The starting design is a 64-residue minibinder against nucleoside 2-deoxyribosyltransferase from Actinomycetes. It lays its helix and part of its sheet against a mainly helical patch of the target.

Target sequence: MKPGTNDAPWTVAIIGSFRQYYEQTVSAALKFESALISVLTPPISRITNPGADFVRFETDAFNSSDHQIQAVTLTRILSADFVYVVAPGGYIGRTTSYELGRVHAEGIPVYYSERPEDLPIPVSDEQVATVDELTRLLGNRRLSGTLLGPELS

Starting binder: MKLIIELIENDDNTITVKIYFEDDEEKAVKATFGYENLGIVDKLILEIKRKYGRENVRIKFSNQ

Here is the predicted structure of the unmutated complex.
Amino acid sequence: MKPGTNDAPWTVAIIGSFRQYYEQTVSAALKFESALISVLTPPISRITNPGADFVRFETDAFNSSDHQIQAVTLTRILSADFVYVVAPGGYIGRTTSYELGRVHAEGIPVYYSERPEDLPIPVSDEQVATVDELTRLLGNRRLSGTLLGPELS
Amino acid sequence: MKLIIELIENDDNTITVKIYFEDDEEKAVKATFGYENLGIVDKLILEIKRKYGRENVRIKFSNQ
């Protein structure tokens, strides 16, 4: 039986300072995938190979070719049903801040592993959640067919 | 009925967007965009999700 195959799976984009928090990023991605939530970025196959070839560090934005890589990463982020920010200690780097601005402008739901320290975007307590808490919530929402949003009730 | 939007990352810094209904892949529409034009792709995906509902649209990324 393939009931998940007939329903479009939820998709998530995981963002944050992956060079600094590689293990937390991998843990989050594996937990989302095990809950049948597809991780659109970073690519799951590269996450499970710890050679670090696919890890993009927030501070390593290169000049012209980095703009091309960032454009593809942003497309993956904006394609997701929601965004999960790996923010240990509330750290939000420069690239992640830009990405969140674009995500916020499009109204894509955002959740944080910890409350951000310096982000000028309002963050409610409901947006701060572990991956386990969030996958349980989305499991319930999948049964109801409702996607979370600040204006939905 | 699910609408599939598959984004295929090519080796030449382009993305091919392939759009089809799950049960009718033979009629897929394809277009290829350079990375400088991905803003068009971003808006397209969001509009399709808004029109059809997120639960009816599946996003896939692949490498070719």
């Amino acid at each position: 039986m393939k009931p998940g195959t007939n329903d479009a799976p939820w998709t998530v984009a995981i963002i944050g300072s992956f060079r600094q928090y590689y293990e937390q990023t991998v843990s989050a991605a594996l937990k989302f995938e095990s809950a049948l939530i597809s991780v659109l970025t970073p690519p799951i196959s590269r996450i499970t190979n710890p050679g670090a070839d696919f890890v993009r560090f927030e501070t390593d934005a290169f000049n012209s070719s980095d703009h091309q890589i960032q454009a593809v990463t942003l497309t993956r982020i904006l394609s997701a049903d929601f965004v999960y920010v790996v923010a240990p200690g509330g750290y939000i780097g420069r690239t992640t801040s830009y990405e969140l601005g674009r995500v916020h402008a499009e109204g894509i739901p955002v959740y944080y592993s910890e409350r951000p320290e310096d982000l000028p975007i309002p963050v409610s307590d409901e947006q701060v959640a572990t991956v386990d808490e969030l996958t349980r919530l989305l499991g319930n929402r999948r049964l109801s067919g409702t996607l979370l949003g600040p204006e939905l009730s | 009925m699910k609408l599939i939007i598959e984004l295929i990352e090519n080796d030449d810094n382009t993305i091919t967007v392939k759009i089809y209904f799950e049960d009718d892949e033979e009629k897929a529409v394809k277009a290829t965009f350079g990375y400088e034009n991905l803003g068009i792709v971003d808006k397209l995906i969001l509009e399709i999700k808004r029109k059809y509902g997120r639960e009816n649209v599946r996003i896939k990324f692949s490498n070719q």

The center of the patch is the target helix running through Q68, A71, V72, T75, R76, L78 and S79. From the binder's helix, L38, D42 and I45 lie along it, while L46 reaches target E106 and I108, and K49 pairs with target D81. The binder's strands contribute E9, I15 and F61, and its loops add Y35 beside target Q68 and V72, and K2 beside target N6, D7 and A8.

All structures and outcomes here are computed, with each effect judged from a model's rating of the predicted interface rather than from an experiment. Every mutant is made from, and compared with, the parent, meaning the best design up to that point.

## Mutant 1: L38A

L38, on the binder's helix, rests against target A71 and V72. With alanine in its place, predicted affinity decreases sharply. The model cannot place this mutant with confidence, so there are no new contacts to read. A methyl group probably falls short of the small nonpolar patch that leucine covers.

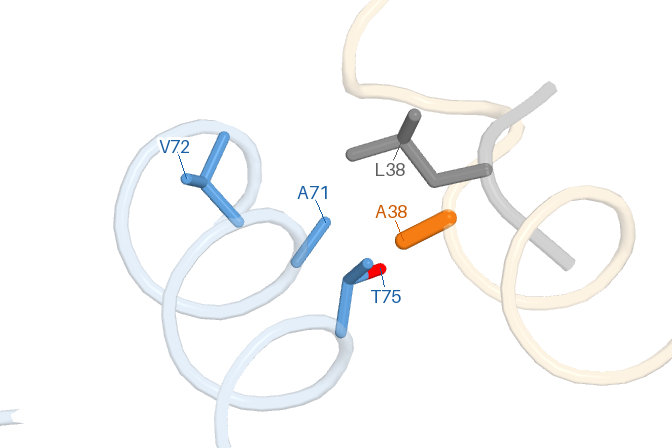
L38A laid onto the parent's pose, with the old side chain in gray, the new one in orange, and target A71, V72 and T75 in blue. These views use one predicted model apiece and draw its polar contacts as dashes; some don't hold up in repeat predictions, and the text doesn't count them.

## Mutant 2: L38Y

The same leucine, over target A71 and V72, now becomes tyrosine. This mutant is less likely to bind, by the model, and its position on the target is uncertain. A rigid ring with a polar tip may fit poorly where the two helices come close.

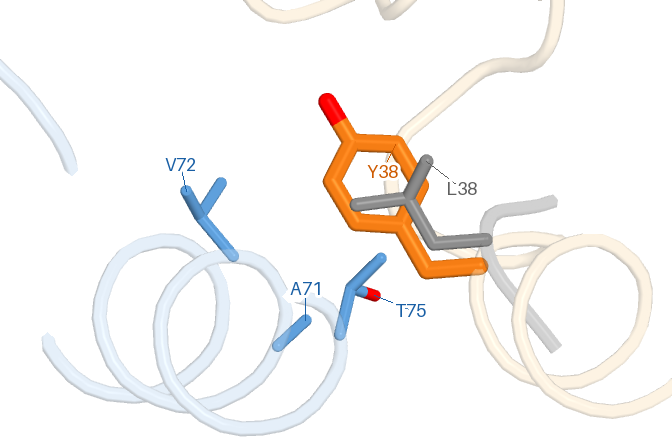
L38Y beside target A71, V72 and T75.

## Mutant 3: L46F

Further along the binder's helix, L46 touches target E106 and I108. Phenylalanine here decreases predicted affinity, and no reliable arrangement emerges. Both side chains are hydrophobic, so the likely difficulty is shape: a flat ring cannot always occupy the space of a branched chain.

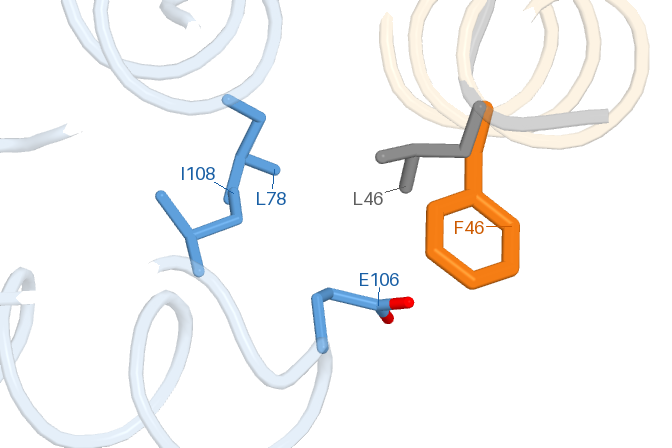
L46F laid onto the parent's pose, near target L78, E106 and I108.

## Mutant 4: L7Y

L7, on the binder's first strand, only grazes target T75. Changing it to tyrosine leaves predicted affinity about the same. The ring does settle against T75, and binder I59 comes to touch target S79, but binder I45 loses its contact with that serine. Contacts seem to be traded with no net benefit, and the starting design remains the parent.

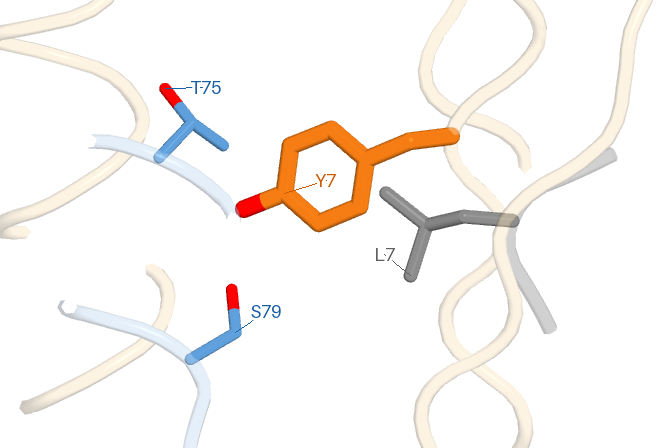
L7Y with target T75 and S79.

## Mutant 5: R54K

R54 sits in a binder loop, just brushing target A8 and D81. The lysine mutant is less likely to bind, by the model, which finds no dependable placement for it. Such faint contacts explain little. Since the charge is unchanged, the loss of arginine's broad, flat end may be what matters.

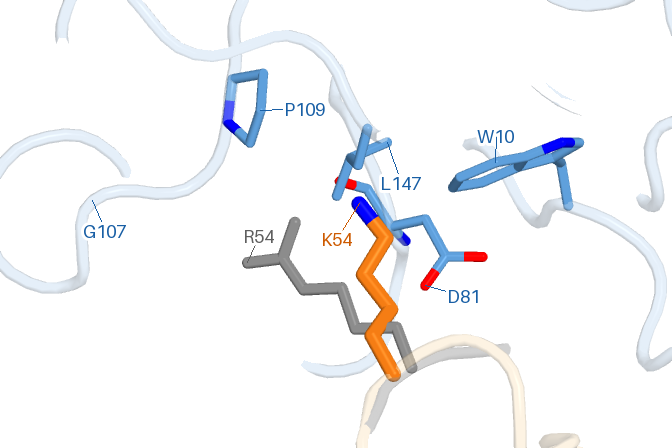
R54K laid onto the parent's pose, with target W10, D81, G107, P109 and L147.

## Mutant 6: F61L

From the binder's fourth strand, F61 lies against target L40, R76 and S79. Predicted affinity decreases when it becomes leucine, and the modelled complex is unreliable. Leucine is still hydrophobic but offers less surface, perhaps too little to span these target residues.

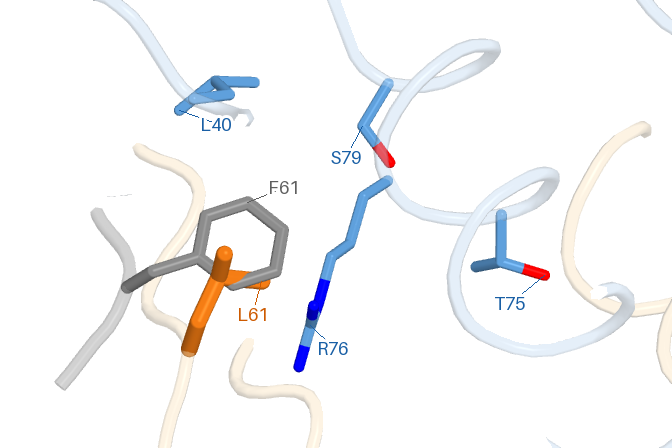
F61L among target L40, T75, R76 and S79.

## Mutant 7: I15Y

I15, on the binder's second strand, contacts target V72. Tyrosine makes the design less likely to bind, by the model, and leaves its orientation in doubt. Isoleucine suits both a strand and a valine neighbor, whereas the longer ring may crowd the target helix.

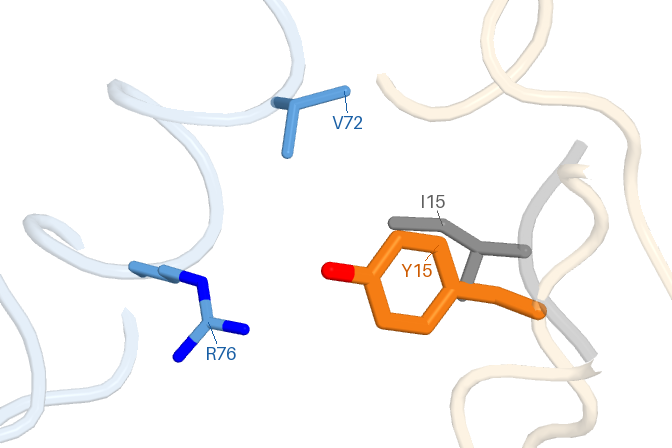
I15Y near target V72 and R76.

## Mutant 8: V41I

V41, on the binder's helix, makes only glancing contact with target T75. Isoleucine adds a single carbon, and predicted affinity decreases. With no trustworthy structure to inspect, the cause is unclear, though a light contact evidently does not guarantee room to grow.

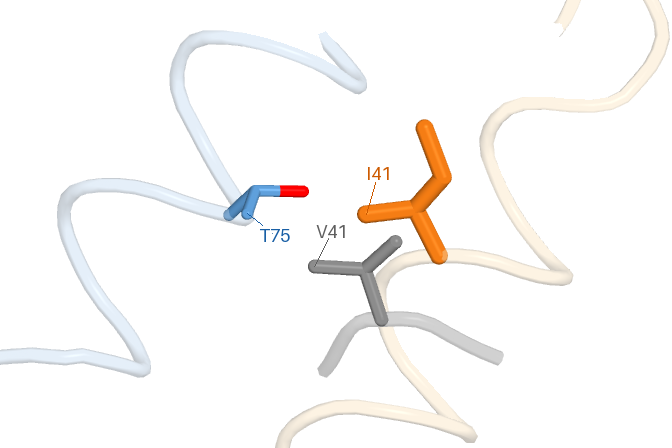
V41I next to target T75.

## Mutant 9: L38F

Binder L38, which covers target A71 and V72, is changed to phenylalanine. The result is less likely to bind, by the model, and has no well-defined placement. Tyrosine's hydroxyl therefore cannot be the whole explanation for mutant 2. With alanine and both rings losing ground, the site appears to favor a medium-sized aliphatic side chain.

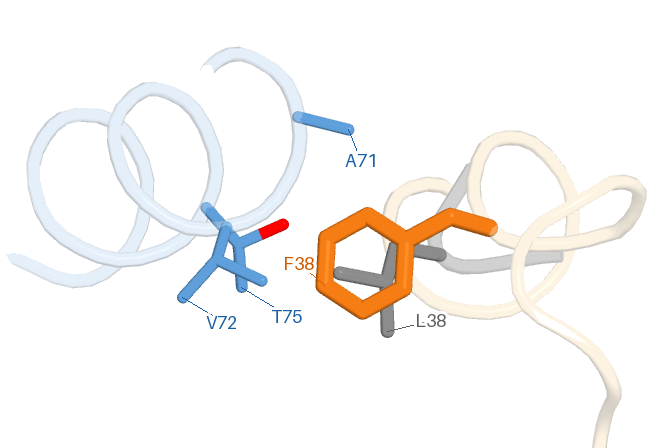
L38F facing target A71, V72 and T75.

## Mutant 10: E9D

E9, on the binder's first strand, forms a salt bridge with target R76. Shortening it to aspartate decreases predicted affinity, and the model is unsure how the chains meet. The charge is the same, but one methylene less may leave the carboxylate out of comfortable reach of the arginine.

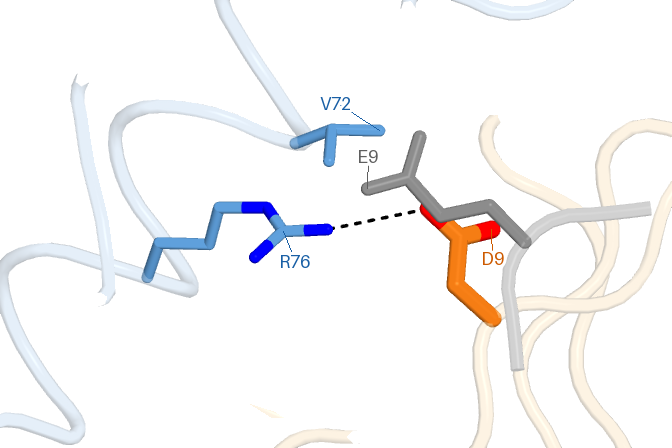
E9D with target V72 and R76.

## Mutant 11: K49N

K49, on the binder's helix, hydrogen-bonds to the backbone of target S79 and forms a salt bridge with target D81. With asparagine, the design is less likely to bind, by the model, and cannot be positioned reliably. A short, neutral amide cannot make the salt bridge and probably misses the backbone too.

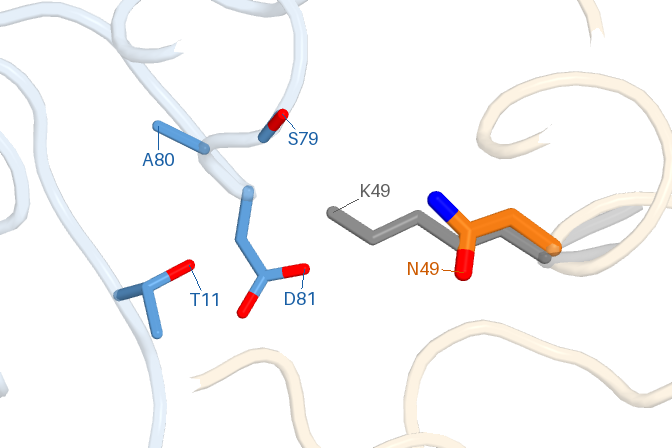
K49N laid onto the parent's pose, near target T11, S79, A80 and D81.

## Mutant 12: K49Y

Tyrosine now replaces the same lysine, the partner of target S79 and D81. Predicted affinity decreases, again without a dependable structure. Tyrosine has more reach than asparagine and can donate a hydrogen bond, but neither is charged. Together the two mutants suggest that this site favors a positive group on a flexible arm.

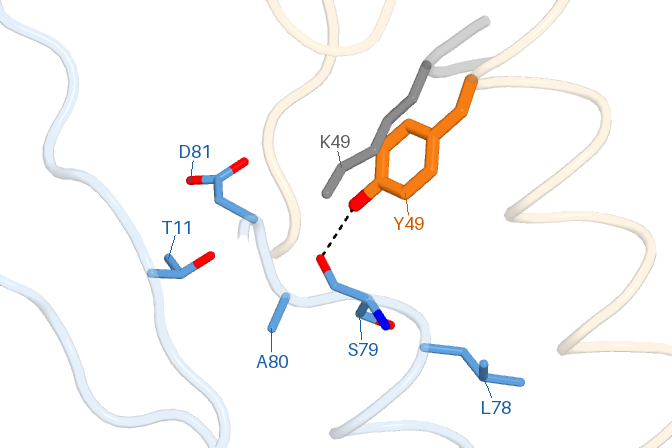
K49Y near target T11, L78, S79, A80 and D81.

## Mutant 13: F61W

Binder F61, against target L40, R76 and S79, becomes tryptophan. Predicted affinity increases greatly. W61 keeps the contacts with L40 and R76, extends to target T75, and hydrogen-bonds to S79. Elsewhere, binder R58 meets target A8 and binder I59 meets S79, while binder K2 lets go of target N6, D7 and A8.

The indole probably helps by supplying both a wider face and an NH donor, which phenylalanine and leucine lack. This mutant becomes the parent.

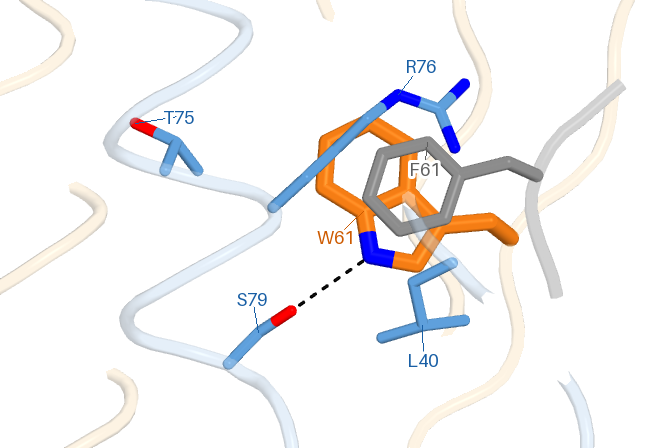
F61W among target L40, T75, R76 and S79.

## Mutant 14: E55A

E55 lies in a binder loop and has no persistent contact with the target in this parent. The alanine mutant is less likely to bind, by the model. A55 also stays clear of the target, so the contacts do not explain the result. An effect on the loop's shape or the binder's overall charge is possible.

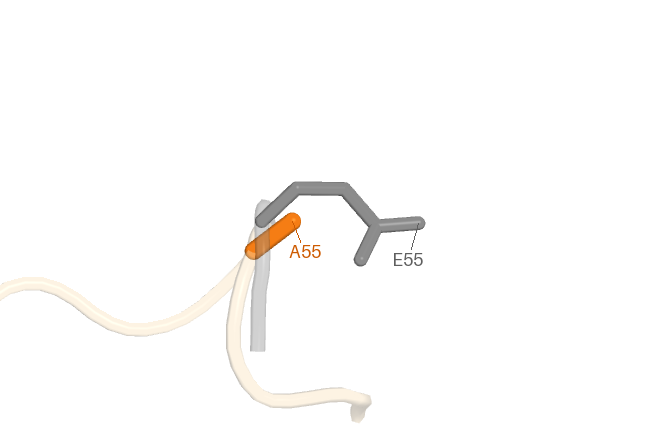
E55A, with no target residue close enough to be drawn.

## Mutant 15: R54W

In the current parent, binder R54 hydrogen-bonds to the backbone of target D81. Changing it to tryptophan increases predicted affinity. W54 gives up that bond and lies against target I108, P109 and L148, while binder R50 gains a salt bridge with target E106.

Covering this hydrophobic patch is probably worth more than the lost bond. It also fits the lysine result, since a broad side chain seems to count for more here than a positive charge. The new parent carries F61W+R54W.

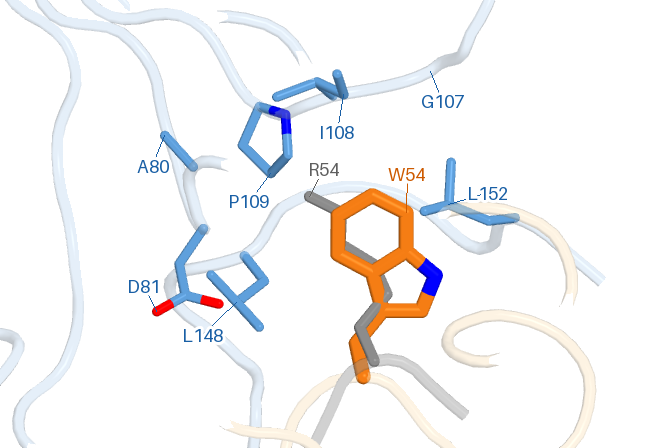
R54W with target residues including D81, I108, P109 and L148.

## Mutant 16: Y35A+L38I

Binder Y35 reaches from a loop to target Q68 and V72, and binder L38 covers target A71 and V72. With both changed, the design is far less likely to bind, by the model, and its placement is uncertain. Alanine removes a ring, and isoleucine moves a branch closer to the backbone, so the cover over V72 may suffer from both sides. Their separate shares cannot be told apart.

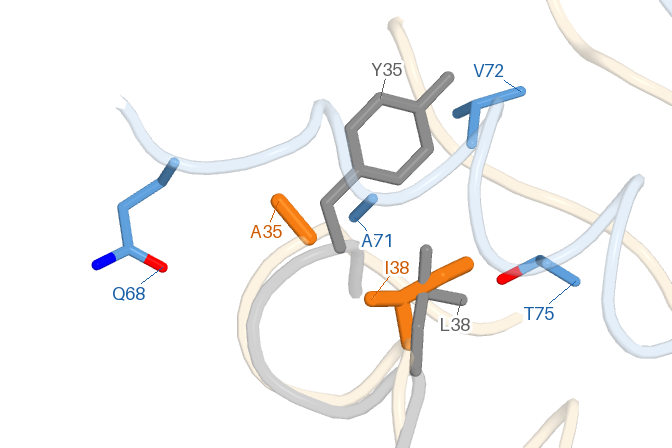
Y35A+L38I beside target Q68, A71, V72 and T75.

## Mutant 17: L7K+E55K

Binder L7 skims target T75, and in this parent binder E55 touches target W10 and S144. Making both lysine causes a large decrease in predicted affinity, with no reliable complex. The first change may put a charge in a sheltered spot, and the second reverses a charge at a position where alanine was already unfavorable. Either or both could be responsible.

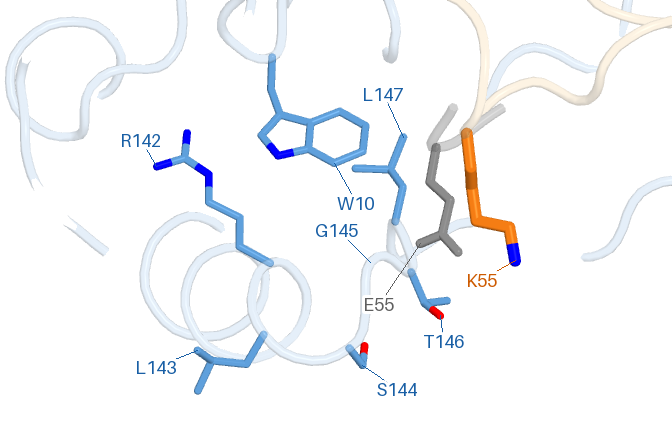
E55K near target residues including W10, R142 and S144.

## Mutant 18: D11P+I45V

D11, in a binder loop, has no lasting contact with the target, while I45, on the binder's helix, touches target S79. This double mutant is more likely to bind, by the model. P11 remains away from the target and V45 still touches S79, so the contacts offer no clear explanation. Proline might stiffen the loop, or valine might ease the fit, but neither change is tested alone. Both are kept.

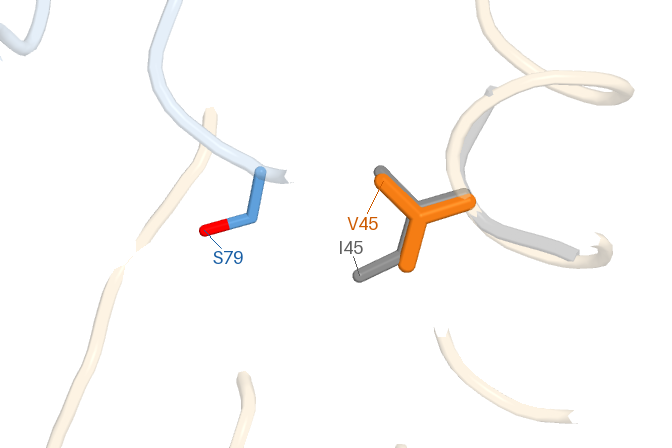
I45V next to target S79.

## What this target wants

The best design overall is mutant 18, which carries D11P+I45V+R54W+F61W. Its predicted affinity is far higher than the starting design's, and the model is confident of its interface.

Final binder: MKLIIELIENPDNTITVKIYFEDDEEKAVKATFGYENLGIVDKLVLEIKRKYGWENVRIKWSNQ

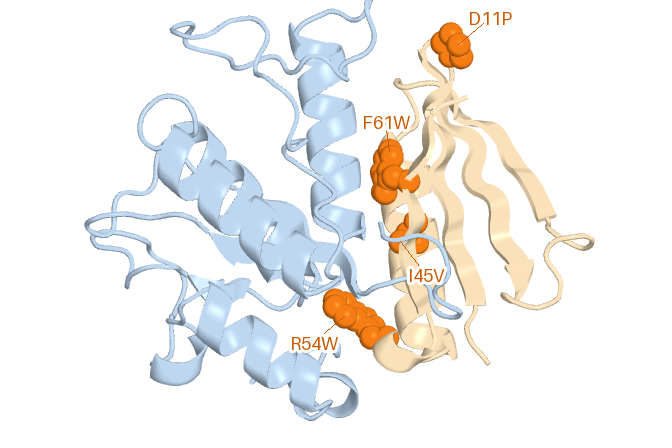
The final complex, with the target in pale blue, the binder in pale orange, and side chains that differ from the start as orange spheres.

The predictions favor tryptophan at two binder positions. W61 covers target L40, T75 and R76 and hydrogen-bonds to S79, and it brings the largest single gain. W54 covers the hydrophobic patch of target I108, P109 and L148.

Elsewhere they favor closely fitted aliphatic side chains on the binder: leucine at 38 over target A71 and V72, leucine at 46 against target I108, isoleucine at 15, and valine at 41. Long charged side chains suit the polar sites, with binder E9 reaching target R76 and binder K49 reaching target D81 and the nearby backbone. Binder Y35, D42, R50 and R58 also take part in the final interface, though none is tested on its own.

The changes to avoid, by these predictions, are aromatic rings at binder positions 15, 38 and 46, smaller side chains at 38 and 61, a shorter acid at 9, and loss of the charge at 49. Replacing E55 is also disfavored, for reasons that remain unclear. Even changes that look conservative, such as E9D, V41I and R54K, lower predicted affinity, so reach and shape deserve as much attention as chemical class.